Q: What chemical problem does this site pose?

A: The target, a MerR family transcriptional regulator from Campylobacterales, presents a largely helical surface where lysine and arginine sit among aromatic and aliphatic side chains. A binder has to cover the greasy parts without leaving buried charges unpaired.

Q: The binder is a nanobody, numbered sequentially along its chain, as is the target.

Target: MDELFDLQLVSKLRLCIGEVSDITEINQRKLRYWEEKGIITSSTTKCGGNKLFDYVNIKKVTLIKEYLEEGFTLQASVKKAETRLVSTIEVFDKLQKEKV

Starting nanobody: QVQLVESGGGSVQAGGSLRLSCAASGKIYLIYSMGWFRQAPGKEREGVAALETYDGSTYYADSVKGRFTVSLDNAKNTVYLQMNSLKPEDTALYYCAAGDLGLDNYFDPDEYNYWGQGTQVTVSA

This is the structural model for those sequences.
């Protein structure tokens, strides 16, 4: 049901790399490689703490995984995932700006 | 799930050049890294050159820097090792390898999942 989807709550989700690995079933070494290459980005807090991934990055991991399973290369999968996420990124950017 | 086939080995005099090829087939989307290793008689297998398939980053052993170049032809799924200014010390059986992860050590053979049969390179003094 659409009423169970809370965009405001989802926009606040933050997961560490191990939690992302658990829910996406992508090996942590692969996720670290993707981060090193700029495929996904963690947020860092000003006070330090664990590197955390937001919903857009977590969804990007799931989309990349789907395209890899279809037989696309990593490079092609990343490009396809980014294309599908454009509207989602715009929505989340607007939510963050309105809260400031 | 990935097959690797090397070619291009042979005999050459010191100072000469050879180009090795490694054609990949099968589930090539699993490949994150490609490496070249060599093993001379009585010696341990050593890493020579490697590249990352995502962005083309390359790595070389100190003994071959400036002489060897690794490259990737994505259209043919083929990795090349251009070997210039060859020395008798370069004589070895050369292996192509592929890994399904980004690596901490591109010259650690235990980090590679797929291997070719090897191609002999012999450099005469």
């Amino acid at each position: 049901m659409d009423e169970l989807f809370d965009l405001q709550l989802v926009s606040k989700l933050r997961l560490c790399i191990g939690e992302v690995s658990d829910i996406t079933e992508i090996n942590q070494r692969k996720l670290r490689y993707w981060e090193e290459k700029g495929i996904i980005t963690s947020s860092t807090t000003k006070c330090g703490g664990n590197k955390l991934f937001d919903y857009v990055n977590i969804k990007k991991v799931t989309l990349i995984k789907e395209y890899l399973e279809e037989g696309f290369t990593l490079q092609a999968s990343v490009k396809k995932a980014e294309t599908r996420l454009v509207s989602t990124i715009e929505v989340f950017d607007k939510l963050q700006k309105e809260k400031v | 799930q990935v097959q690797l086939v090397e070619s291009g080995g042979g005999s050459v005099q010191a100072g000469g050049s050879l180009r090795l090829s490694c054609a990949a087939s099968g589930k090539i989307y699993l490949i994150y890294s490609m490496g070249w290793f060599r093993q001379a008689p009585g010696k341990e297998r050593e890493g020579v050159a490697a590249l990352e398939t995502y962005d083309g980053s390359t790595y070389y052993a100190d003994s071959v820097k400036g002489r060897f170049t690794v490259s990737l032809d994505n259209a043919k799924n083929t990795v090349y090792l251009q070997m210039n200014s060859l020395k008798p010390e370069d004589t070895a059986l050369y292996y192509c390898a592929a890994g399904d992860l980004g690596l901490d050590n591109y010259f650690d053979p235990d980090e590679y999942n797929y291997w070719g049969q090897g191609t002999q390179v012999t450099v005469s003094a």

What do the outcomes rest on?

A: Every effect reflects how a computer model rates the interface, so structures and outcomes alike are computed, not measured. Each design is built on and compared with the incumbent, the best so far. All mutations are in the nanobody.

Q: Tyr54 in CDR2 lies against target Tyr33, Lys37, Ile39, Leu74 and Gln75, with a backbone hydrogen bond to Gln75. What does p.Tyr54Leu do?

A: It is predicted to be severely damaging, and no reliable binding arrangement emerges. Leucine is hydrophobic, but probably cannot fill this patch as a broad, flat ring does.

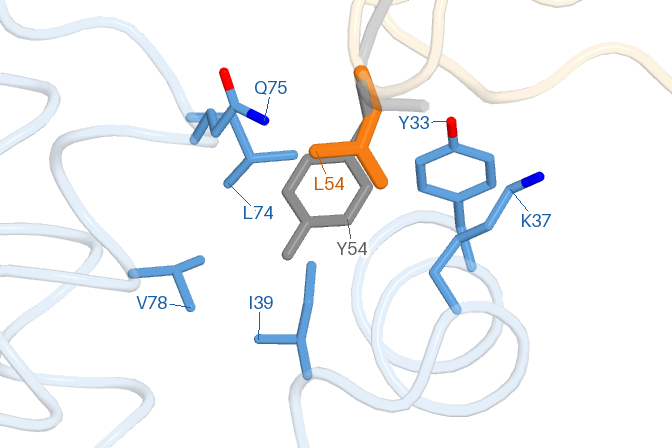
The p.Tyr54Leu site with target Tyr33, Lys37, Ile39, Leu74, Gln75 and Val78; close-ups show the old side chain gray, the new one orange and target residues blue. Here and below, any dashes link polar atoms that lie close in one sampled model; some don't hold up in repeat predictions, and the text doesn't count them.

Q: Leu103 in CDR3 only grazes target Arg29. How does p.Leu103Val fare?

A: It is predicted to be tolerated, leaving the incumbent in place. Valine grazes Arg29 too, so shortening this peripheral side chain seems to cost little.

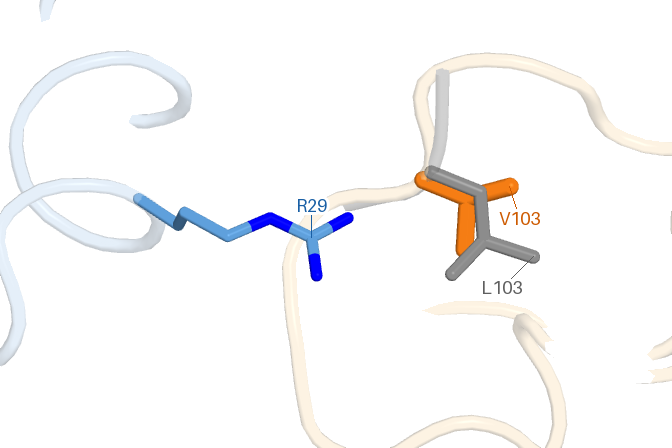
The p.Leu103Val site with target Arg29.

Q: Tyr32 in CDR1 contacts target Lys30, Tyr33 and Leu74 and hydrogen-bonds to Trp34. What about p.Tyr32Leu?

A: Predicted stability is about the same, and the mutation is not kept. Leucine retains Tyr33 and Leu74 but loses Lys30 and the hydrogen bond, suggesting that the tyrosine is dispensable.

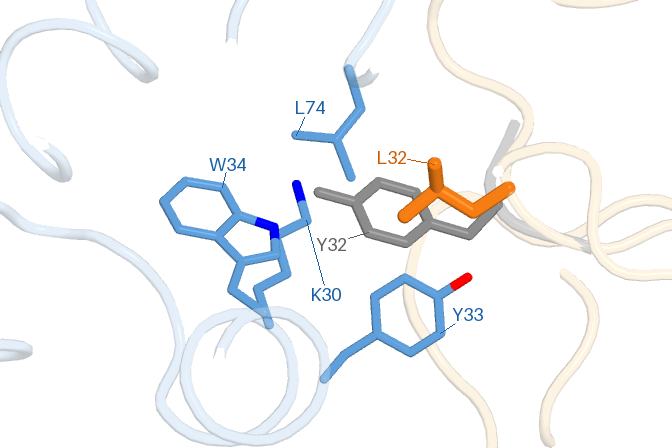
The p.Tyr32Leu site with target Lys30, Tyr33, Trp34 and Leu74.

Q: Tyr29, also in CDR1, rests on target Gly71. What follows from p.Tyr29Ser?

A: It is predicted to be advantageous and gives a new incumbent. Serine still touches Gly71 and adds a hydrogen bond to the backbone of target Leu68. A small polar side chain can probably approach that backbone more closely than a ring can.

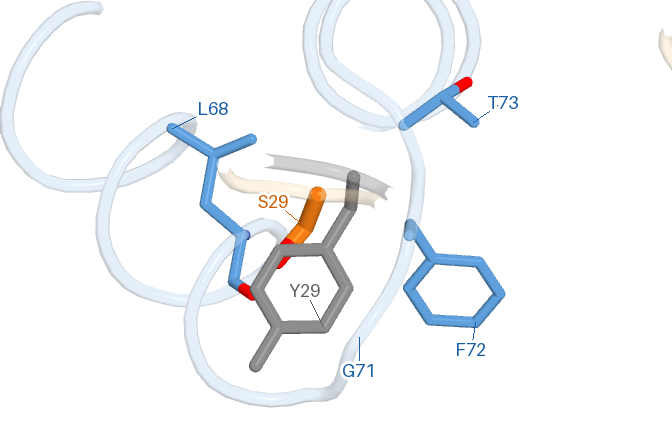
The p.Tyr29Ser site with target Leu68, Gly71, Phe72 and Thr73.

Q: Tyr54 now contacts target Lys37, Ile39, Leu74, Gln75 and Val78, while Leu103 skims Arg29. What happens with p.Tyr54His and p.Leu103Arg?

A: The pair is predicted to destabilize the complex greatly, leaving no dependable docked structure. Histidine may be too small and polar for the hydrophobic patch, and arginine may be repelled by target Arg29. Their effects cannot be separated.

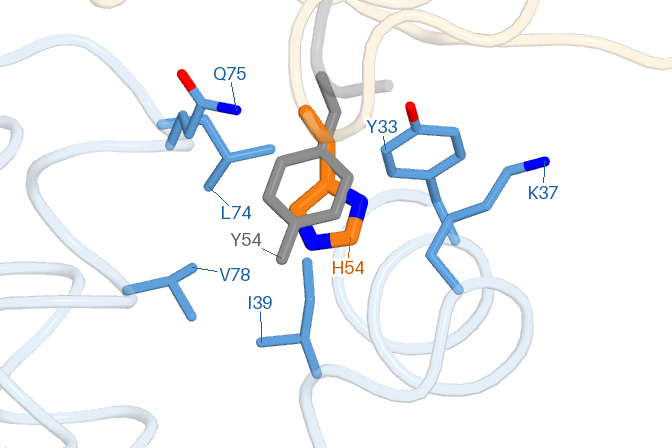
The p.Tyr54His site with target Tyr33, Lys37, Ile39, Leu74, Gln75 and Val78.

Q: In CDR1, Leu30 has no lasting target contact, and Tyr32 touches target Lys30, Tyr33, Trp34 and Leu74. What do p.Leu30Trp and p.Tyr32Asp do together?

A: This design is expected to be a much stronger binder and becomes the incumbent. Trp30 nestles against target Ile26, Lys30, Lys65 and Leu68, with a backbone hydrogen bond to Lys30. Asp32 forms a salt bridge with that lysine and touches Tyr33.

Elsewhere, nanobody Asp100 gains a backbone hydrogen bond to target Lys30, Glu52 settles against target Tyr33, and Leu101 trades target Lys30 for Asn27. The indole plausibly covers unused nonpolar surface, including the lysines' carbon chains, while the carboxylate pairs with the charge. Neither mutation can be credited alone.

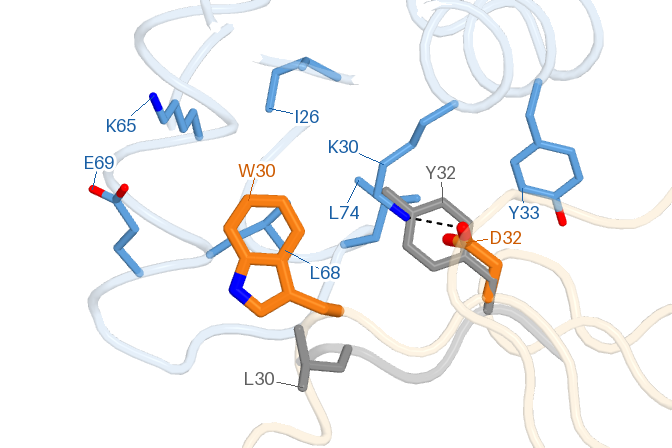
The p.Leu30Trp and p.Tyr32Asp sites with target Ile26, Lys30, Tyr33, Lys65, Leu68, Glu69 and Leu74.

Q: Gly102 in CDR3 makes only glancing contact with target Tyr33. What is the effect of p.Gly102Glu?

A: It is predicted to be damaging. Glutamate meets Tyr33 and makes a backbone hydrogen bond to target Arg29, but sits near the like charge of target Glu36. Although nanobody Leu101 regains target Lys30, both it and Trp30 lose backbone hydrogen bonds, and Glu52 stops packing against Tyr33. Repulsion and loop rearrangement may both contribute.

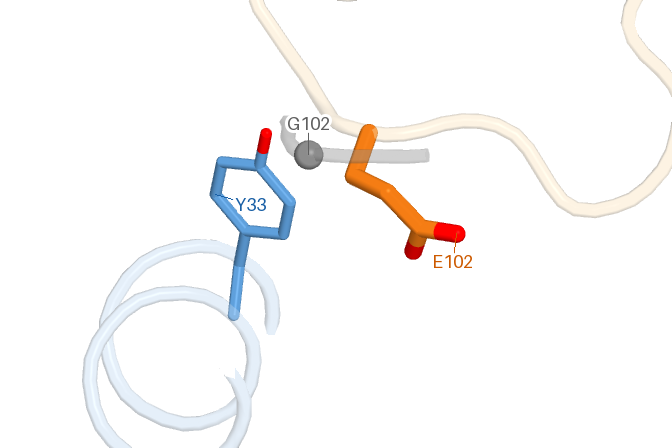
The p.Gly102Glu site with target Tyr33.

Q: And p.Gly102Tyr, at that same glycine beside target Tyr33?

A: A weaker binder is expected. Tyrosine contacts target Arg29 and Tyr33 and makes a backbone hydrogen bond to Arg29, yet Leu101's bond to Arg29 and Glu52's packing against Tyr33 disappear again. Tyrosine is uncharged, so the shared problem is more likely crowding or the loss of glycine's flexibility.

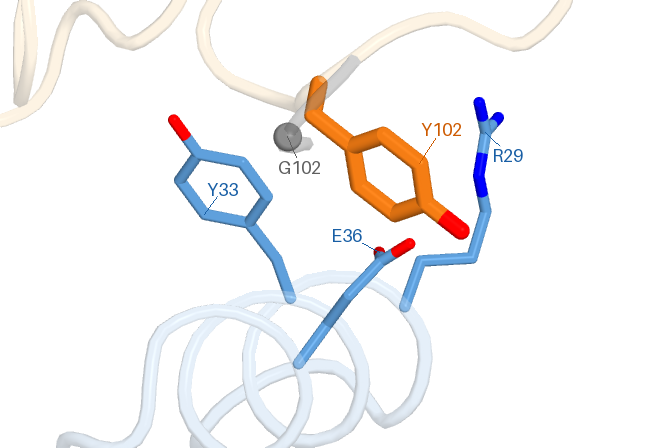
The p.Gly102Tyr site with target Arg29, Tyr33 and Glu36.

Q: In CDR2, Glu52 touches and hydrogen-bonds to target Tyr33 and pairs with Lys37, while Tyr54 covers the patch around target Ile39. How do p.Glu52Asp and p.Tyr54Phe fare?

A: Together they are predicted to destabilize the complex. Both new residues keep their predecessors' contacts, though nanobody Leu101 loses target Asn27 and its bond to Arg29. The local contacts do not explain the result, and either mutation could be responsible.

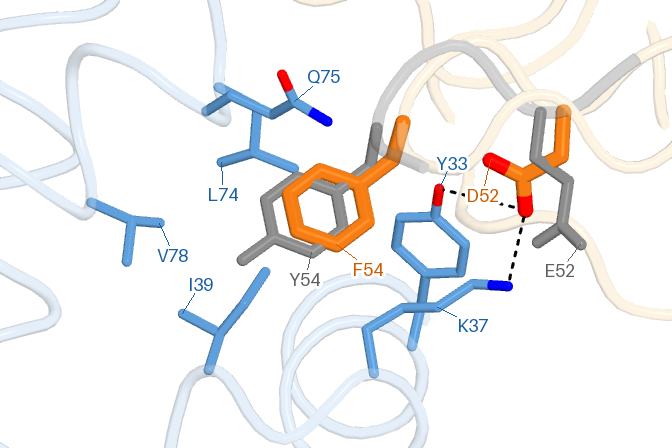
The p.Glu52Asp and p.Tyr54Phe sites with target Tyr33, Lys37, Ile39, Leu74, Gln75 and Val78.

Q: Asp32 makes a salt bridge with target Lys30 and touches Tyr33; Glu111 in CDR3 makes one with target Arg29. What about p.Asp32Thr with p.Glu111Tyr?

A: The combination is predicted to be highly damaging. Threonine keeps Tyr33 and tyrosine leans on Arg29, but both salt bridges vanish, as do backbone hydrogen bonds from nanobody Trp30 and Leu101. Neutral contacts seem a poor exchange for charge pairing, though each mutation's share is unknown.

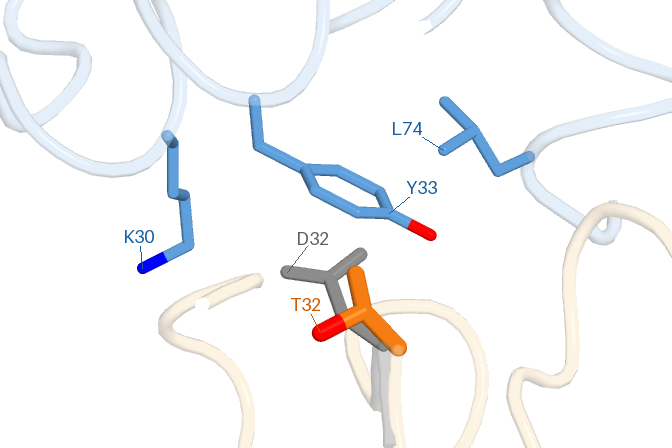
The p.Asp32Thr site with target Lys30, Tyr33 and Leu74.

Q: Ser29 hydrogen-bonds to target Leu68 and touches Gly71, and Leu103 now brushes target Tyr33. What comes of p.Ser29Ile and p.Leu103Tyr?

A: A far weaker binder is expected. Ile29 contacts target Phe72 instead, and Tyr103 lies against Tyr33. Nanobody Trp30 loses target Lys65, and Glu52 its packing against Tyr33. Isoleucine cannot supply serine's hydrogen bond, which may loosen CDR1, but the bulkier Tyr103 could also matter.

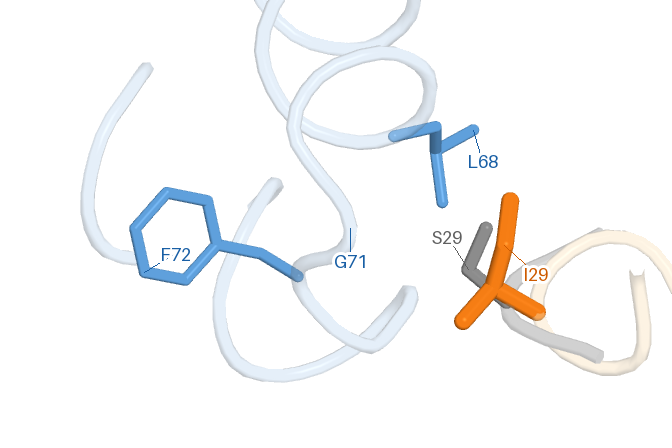
The p.Ser29Ile site with target Leu68, Gly71 and Phe72.

Q: Consider p.Ser29Lys with p.Asp100Tyr. Ser29 has those same contacts, and Asp100 in CDR3 has a backbone hydrogen bond to target Lys30.

A: The pair is predicted to be damaging. Lys29 stretches along target Gly71, Phe72 and Thr73 without bonding to Leu68. Tyr100 keeps the backbone bond and rests against target Lys30, while the bond to target Arg29 passes from Leu101 to Gly102. Losing serine's anchor, or making the nanobody more positive against a basic surface, could explain it.

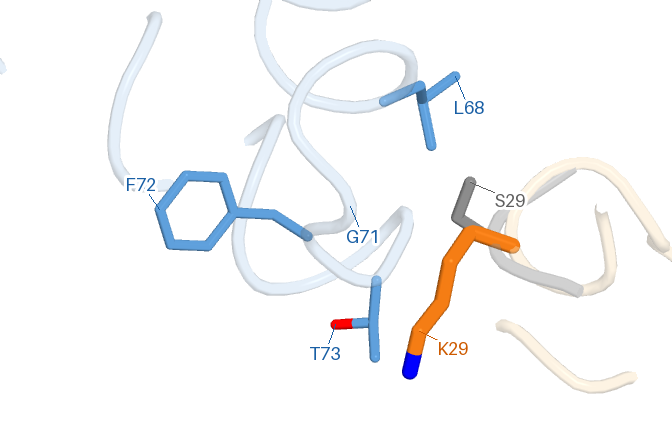
The p.Ser29Lys site with target Leu68, Gly71, Phe72 and Thr73.

Q: Trp30 contacts target Ile26, Lys30, Lys65 and Leu68, and both it and Asp100 make backbone hydrogen bonds to Lys30. What if p.Trp30Gln accompanies p.Asp100Tyr?

A: A large destabilization is predicted. Glutamine retains only Leu68, while Tyr100 keeps its backbone bond. Nanobody Ser29 and Leu101 also lose hydrogen bonds. The previous design carries Tyr100 too and suffers less, which points toward the missing indole without isolating it.

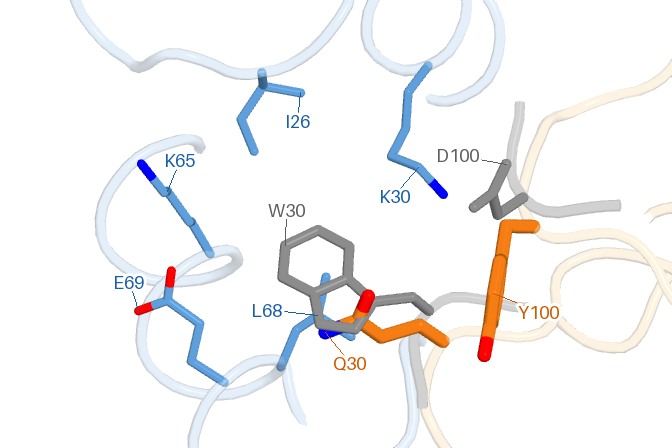
The p.Trp30Gln and p.Asp100Tyr sites with target Ile26, Lys30, Lys65, Leu68 and Glu69.

Q: Leu101 contacts target Asn27 and Arg29, with a backbone hydrogen bond to the arginine, which also pairs with Glu111. What do p.Leu101Trp and p.Glu111Gln do?

A: The design is expected to bind more weakly. Trp101 keeps only its packing against Arg29, and Gln111 touches and hydrogen-bonds to Arg29 without a salt bridge. Poorer shape fit, lost charge pairing or both may be responsible.

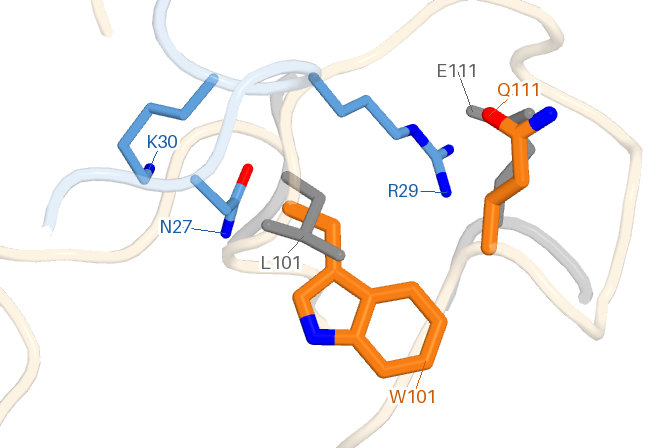
The p.Leu101Trp and p.Glu111Gln sites with target Asn27, Arg29 and Lys30.

Q: In CDR2, Asp55 forms a salt bridge with target Lys37, which Ser57 just reaches. How about p.Asp55Trp with p.Ser57Ala?

A: These are predicted to destabilize the complex. Tryptophan lies against Lys37, alanine has no persistent contact, and nanobody Glu52 stops packing against target Tyr33. The lost salt bridge is the likelier cause, given Ser57's marginal contact, but that is an inference.

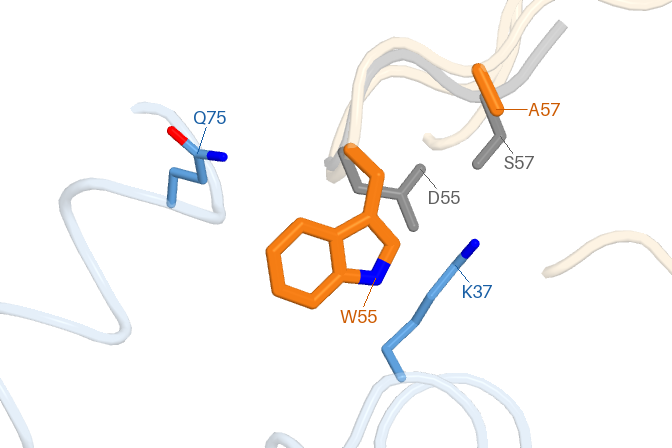
The p.Asp55Trp and p.Ser57Ala sites with target Lys37 and Gln75.

Q: Asp100 engages target Lys30 through a backbone hydrogen bond. What does p.Asp100Gly do alone?

A: It is predicted to be severely damaging, with no trustworthy arrangement of the complex. The contacts alone do not explain this. Tyrosine preserves the bond in both designs that carry it, so glycine may leave CDR3 too flexible to hold its shape.

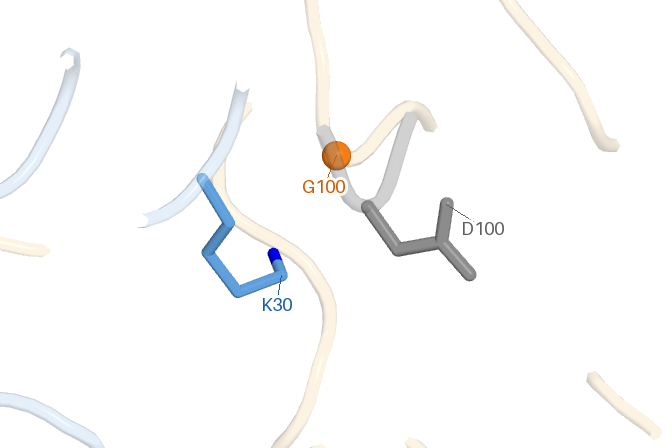
The p.Asp100Gly site with target Lys30.

Q: Gly102 skims target Tyr33, and Asp104 in CDR3 skims target Arg29. What follows from p.Gly102Lys with p.Asp104His?

A: A weaker binder is expected. Lysine meets Tyr33, while histidine makes no lasting contact. Nanobody Leu101 swaps target Asn27 for Lys30 and loses its bond to Arg29, and Glu52 loses its packing against Tyr33. This echoes the other Gly102 replacements, suggesting that a side chain disturbs the loop whatever its charge, though removing Asp104 may contribute.

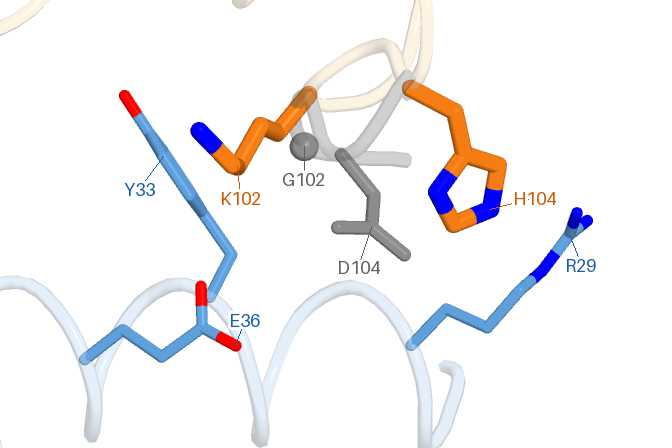
The p.Gly102Lys and p.Asp104His sites with target Arg29, Tyr33 and Glu36.

Q: Which design comes out best overall?

A: The incumbent carrying p.Tyr29Ser, p.Leu30Trp and p.Tyr32Asp. It is expected to be a much stronger binder than the starting nanobody, and its interface is modelled with confidence.

Final nanobody: QVQLVESGGGSVQAGGSLRLSCAASGKISWIDSMGWFRQAPGKEREGVAALETYDGSTYYADSVKGRFTVSLDNAKNTVYLQMNSLKPEDTALYYCAAGDLGLDNYFDPDEYNYWGQGTQVTVSA

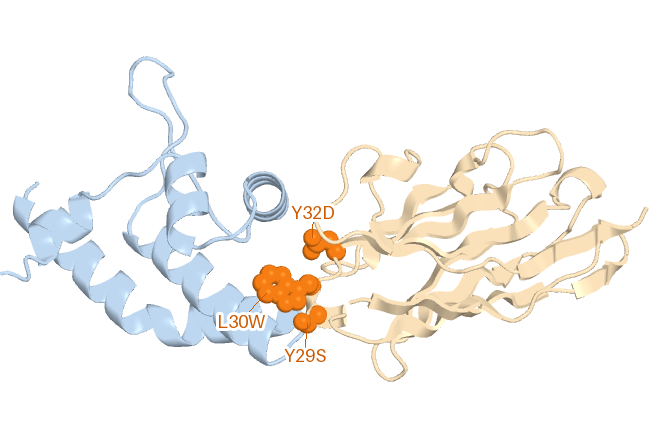
The whole final complex, with the target pale blue, the nanobody pale orange and side chains that differ from the start as orange spheres.

Q: What does this target want from a binder?

A: The predictions favor two large aromatic anchors: Trp30 against target Ile26, Leu68 and the neighboring lysines, and Tyr54 against target Ile39 and Leu74. They favor acidic partners for the target's positive charges: Asp32 for Lys30, Glu52 and Asp55 for Lys37, and Glu111 for Arg29, although this evidence comes from paired mutations. Small, polar Ser29 suits the backbone of target Leu68. In CDR3, they favor keeping Asp100, Leu101 and Gly102, while position 103 accepts leucine or valine.

They argue against shrinking the aromatic anchors, neutralizing the salt bridges, adding bulk at nanobody position 29 or 102, and placing glycine at 100. Extra contacts appear to be of little value when they displace existing ones.